# Fitting a minibinder to a Streptomyces phosphatase

This site on a Streptomyces phosphatase mixes nonpolar and aromatic side chains with charged ones, spread over helices and loops. A binder must cover the greasy patches without stranding the charges among them. All structures and binding effects described here were inferred by computation, not observed in experiments.

Target sequence: MIDPERTVAALDAFADRLASVAQRGAPVLLGTGHPHRLLGFYAELADALSAAGCEVLTPAQGHCVDITTRFGLRTHHLDYVRGVAVVREADAERAGCATGAHTHSPLPIRVALDAAAEAGGPLPELVIGDHGWVCGAGQLGFEAIGLADTDDPALFVGEAEGIVSVAVPVDDAVRSAYYRPLTRYVLNRACLSQ

Starting minibinder, 88 residues: SLERERFILKLMLIFNSLYNEKVKNLDISEEEKEKKTMKFLLKKVKNDKELKKQAKVLAKSGEFEEFFSYFFNSDDEEIKEIMKEIFG

The binder's first helix ran across the site, with L2 against target Y185 and E21 against target M1. Each variant was compared with the parent sequence, the best design up to that point. Mutations always refer to the binder.

## The first helix and the target's loops

E5→K + F15→L + S17→N was predicted to weaken binding sharply. In the parent, F15 had rested on target Y178 and S17 had hydrogen-bonded to target D171, while binder E5 only grazed the surface. The variant could not be placed reliably, so the cause remained unclear.

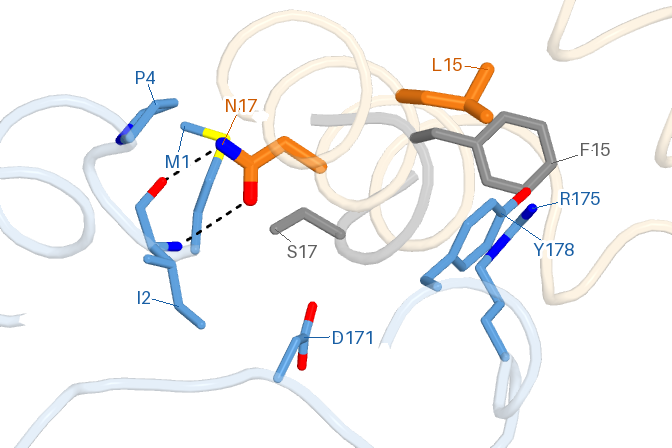
S17→N and F15→L near target M1, D171 and Y178, with old side chains gray, new ones orange and target residues blue. Only one of the repeated predictions is pictured each time, with dashes for its possible hydrogen bonds; a bond that most other predictions lack is treated as absent in the text.

With N16→I + Y19→F, binding was predicted to strengthen greatly, and this became the parent sequence. N16 had touched only target V174, whereas isoleucine also reached V170, D171 and Y179. F19 kept target V174 and added A173. Both mutations removed polar groups beside a largely nonpolar patch, which probably outweighed the loss of the S17 hydrogen bond.

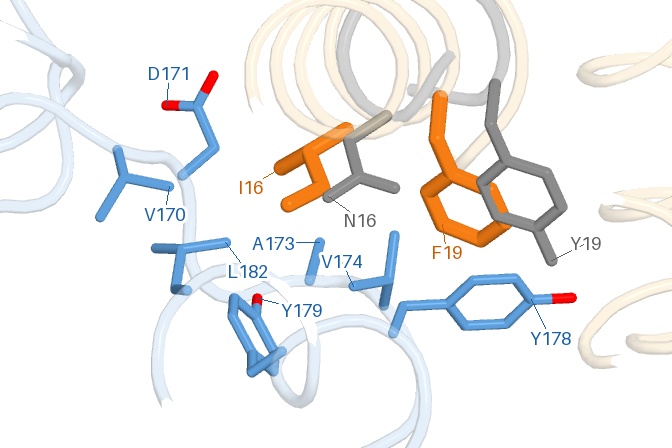
N16→I and Y19→F beside target V170, D171, A173, V174 and Y179.

K10→I + G62→P + F67→Y was also predicted to strengthen binding and was carried forward. I10 stayed on target P4 but gave up lysine's salt bridge to target E5. In the fourth helix, Y67 kept target P181, added R180 and hydrogen-bonded to R184, while binder E66 paired with both arginines. P62 had no lasting target contact. The fourth helix's new interactions may have helped, but no mutation was tested alone.

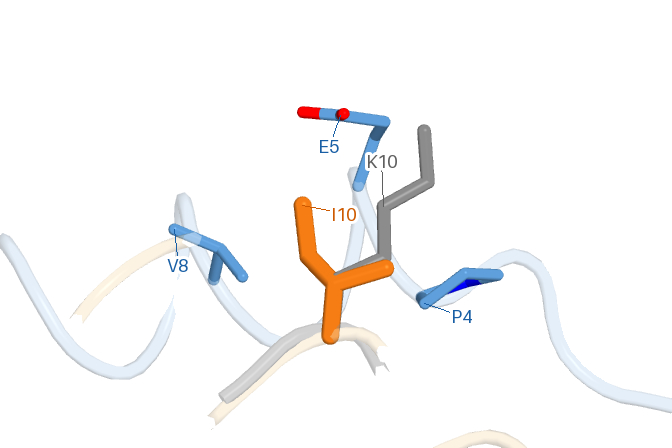
K10→I beside target P4, E5 and V8.

M12→W + N20→Y weakened predicted binding substantially. W12 kept methionine's contacts with target Y178 and P181 and added a hydrogen bond to the Y178 backbone. Y20 traded a hydrogen bond with target D171 for one with D151. However, binder I16 lost target V170 and binder I8 lost P181, suggesting that the bulky rings disturbed their neighbors' fit.

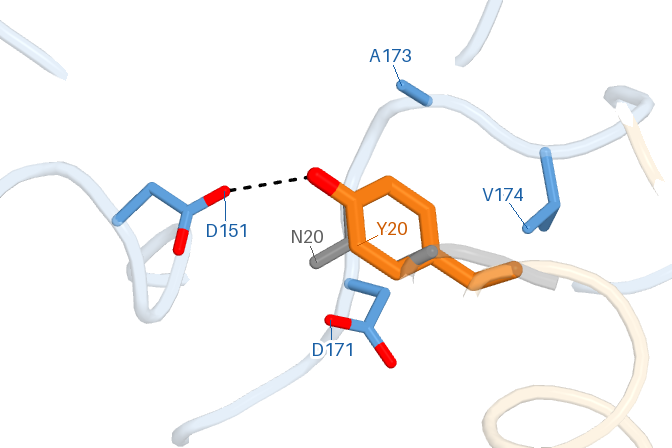
N20→Y among target D151, D171, A173 and V174.

Binding was also predicted to weaken with I16→M + E21→N + E34→D, though less severely. Methionine retained target V174 and Y179 but lost V170 and D171. N21 lost the hydrogen bond to the backbone of target M1, while D34 preserved the salt bridge to target R175 and the hydrogen bond to Y178. Poorer contact at positions 16 and 21 was the likelier cause.

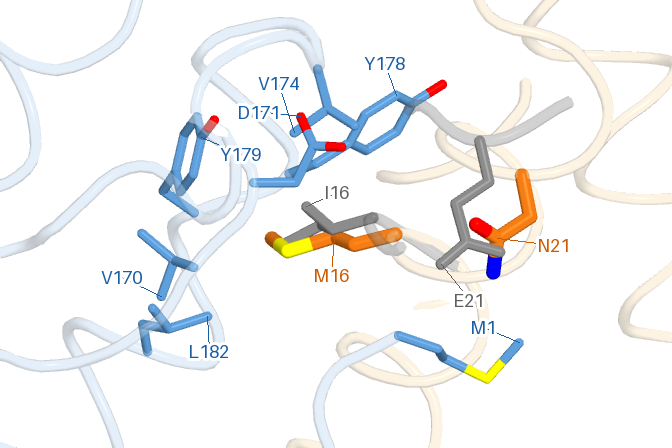
I16→M and E21→N with target M1, V170, D171, V174 and Y179.

For I14→R + F15→Y + K24→E, the prediction was much weaker binding. R14 lost target M1 and hardly reached P4, and Y15 came away from target Y178. Reversing the charge at position 24 replaced a salt bridge to target D151 with one to R37. The binder shifted, and the new ion pair apparently could not repay the lost packing.

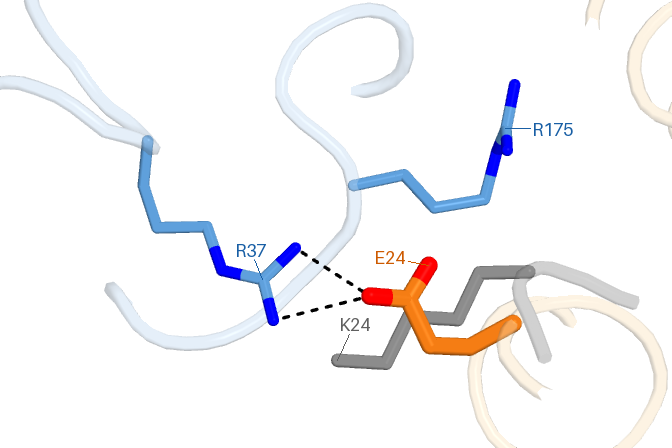
K24→E near target R37 and R175, with the old binder laid onto the new pose.

## Along the target helix bearing Y185

E5→Y + L9→A + F68→K was predicted to strengthen binding and became the parent sequence. Y5 replaced glutamate's hydrogen bond to target N188 with packing across R184, Y185 and N188. A9 kept only target Y185, giving up V8, L11 and L182, and K68 made no stable target contact. Binder L2 now reached target N188 and R189, and binder Y70 hydrogen-bonded to the backbone of target A177. A smaller residue at position 9 may have let the helix settle better.

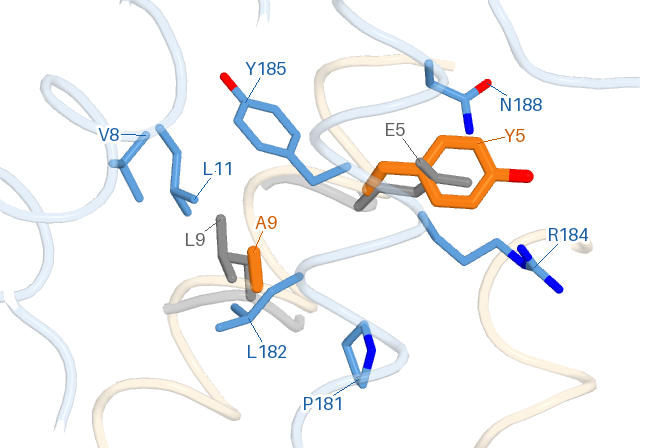
L9→A and E5→Y facing target V8, L11, L182, R184, Y185 and N188.

A large predicted weakening of binding followed L2→R + A9→I + L13→T. Leucine at position 2 had covered target Y185, N188 and R189, whereas arginine brought a positive charge close to R189. T13 lost target V170 and L182. I9 spread onto target V8, L11, P181 and L182, but this evidently did not compensate.

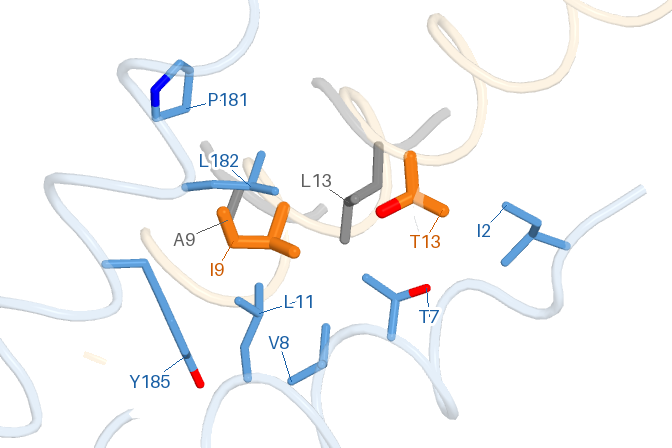
L13→T and A9→I among target I2, T7, V8, L11, P181, L182 and Y185.

## The edges of the interface

L18→Y + M38→L + Y70→F left predicted binding about unchanged, so the parent was retained. Y18 lay on target M1 as leucine had, and position 38 remained without a steady target contact. F70 still packed against target Y178 but could not hydrogen-bond to the A177 backbone, suggesting that this bond was dispensable.

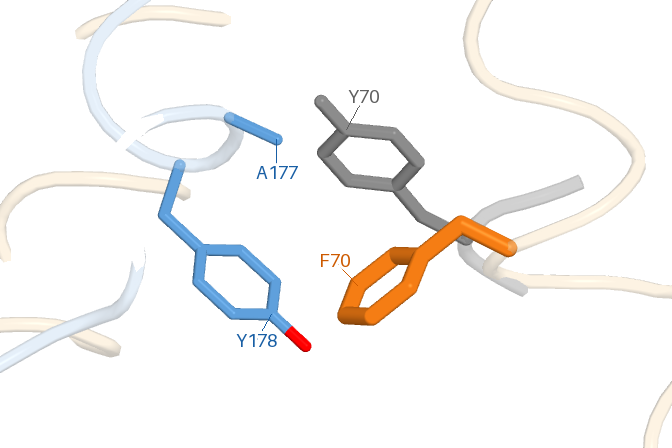
Y70→F beside target A177 and Y178.

## Across the central nonpolar surface

Y5→F + I16→V + Y67→R was predicted to weaken binding drastically, and no dependable pose emerged. Valine shortened the side chain that had spanned target V170, D171, V174 and Y179. Arginine replaced a ring on target P181, potentially adding positive charge near R180 and R184. Either could have hurt, and the loss of the Y5 hydroxyl could not be judged separately.

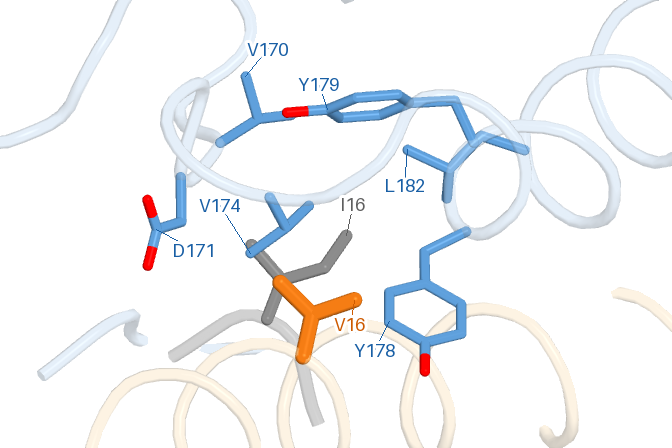
I16→V with target V170, D171, V174 and Y179.

A9→V + I10→T + I16→Y likewise gave far weaker predicted binding. V9 added target L182, and T10 stayed on target P4. Y16 gained target Y178 and L182, including a hydrogen bond to the Y178 backbone, but abandoned V170 and D171. Binder L13 also lost target L182, so the larger side chains may have displaced useful packing.

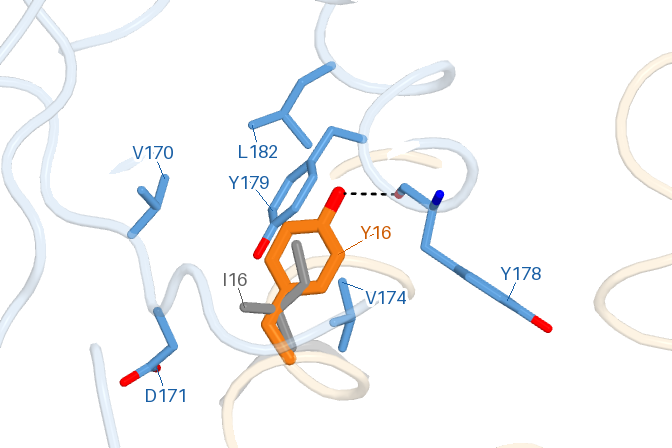
I16→Y among target V170, D171, V174, Y178, Y179 and L182.

Predicted binding held roughly steady with Y5→N + L18→Y + M38→L, and the parent stayed in place. N5 kept target Y185 but lost R184 and N188, while positions 18 and 38 behaved as before. This tolerance suggested that the ring at position 5 was not essential, and cautioned against crediting it with the earlier gain.

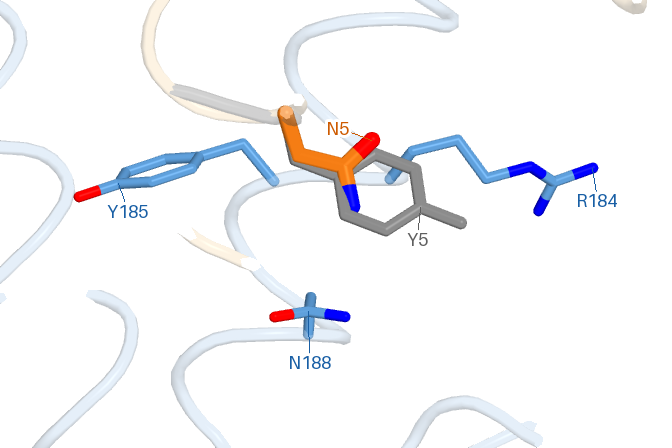
Y5→N facing target R184, Y185 and N188.

R6→I + L13→R + Y67→E was predicted to weaken binding severely. In the parent, R6 had paired with target E5, L13 had nestled among target P4, T7, V170 and L182, and Y67 had covered target P181. The variant's placement was too uncertain to interpret, but removing a salt bridge and putting charges at two packing positions were plausible causes.

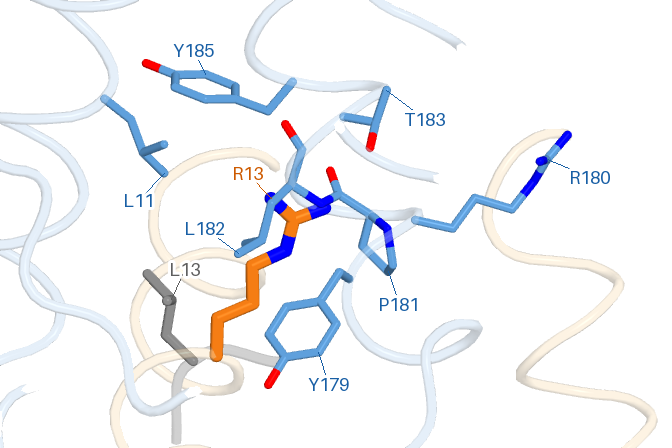
L13→R near target L11, Y179, P181 and L182, with the variant laid onto the earlier design's pose.

With L2→K + L13→Y + I16→T, predicted binding weakened greatly. K2, like arginine before it, set a positive charge near target R189. Y13 reached target L11 but lost P4 and V170, and T16 retained only target V174. Neither position now touched V170, which probably compounded the repulsion.

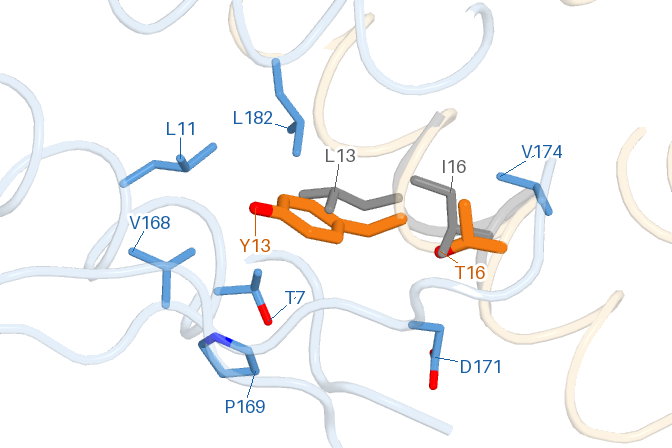
L13→Y and I16→T among target T7, L11, D171, V174 and L182.

L13→T + I16→R + E66→W was also predicted to weaken binding by a wide margin. It made two central aliphatic residues polar or charged and removed the carboxylate that had paired with target R180 and R184. Without a trustworthy pose, these costs could not be told apart.

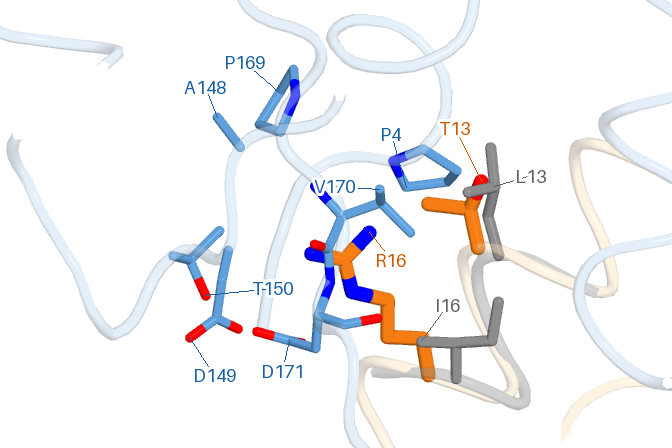
I16→R and L13→T near target P4, V170 and D171, with the variant laid onto the earlier design's pose.

## The whole interface

The best design carried E5→Y + L9→A + K10→I + N16→I + Y19→F + G62→P + F67→Y + F68→K. It had a confidently modelled interface and was predicted to bind far more strongly than the starting minibinder.

Final sequence: SLERYRFIAILMLIFISLFNEKVKNLDISEEEKEKKTMKFLLKKVKNDKELKKQAKVLAKSPEFEEYKSYFFNSDDEEIKEIMKEIFG

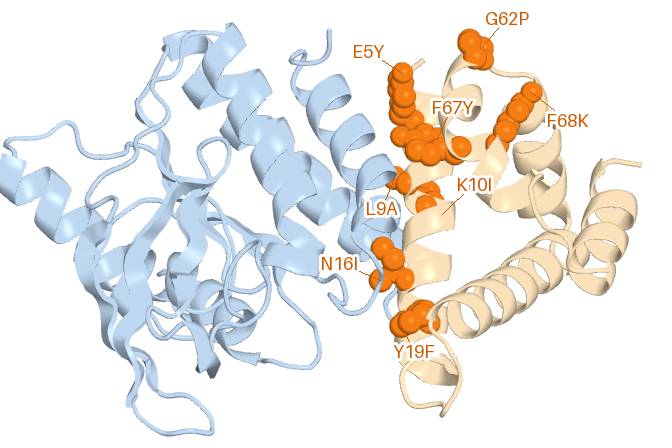
The final complex, with the target pale blue, the binder pale orange and side chains that differ from the start as orange spheres.

The predictions favored a core of medium-sized aliphatic residues: binder L13 against target P4, V170 and L182, and binder I16 against target V170, V174 and Y179. Every variant replacing either fared worse, although other mutations always came along. Around them, the favored design placed F19 on target A173 and V174, M12 and F15 on target Y178, L2 and a small A9 on target Y185, and an aromatic residue at position 67 on target P181.

Complementary polar groups bordered this core: binder R6 with target E5, N20 with target D171, K24 with target D151, E34 with target R175, and E66 with target R180 and R184. Binder positions 5, 18, 38 and 70 tolerated some change. The predictions argued against positive charge at position 2, bulky rings at 12 and 20 together, and polar, charged or oversized side chains at 13 and 16, even where these made new contacts.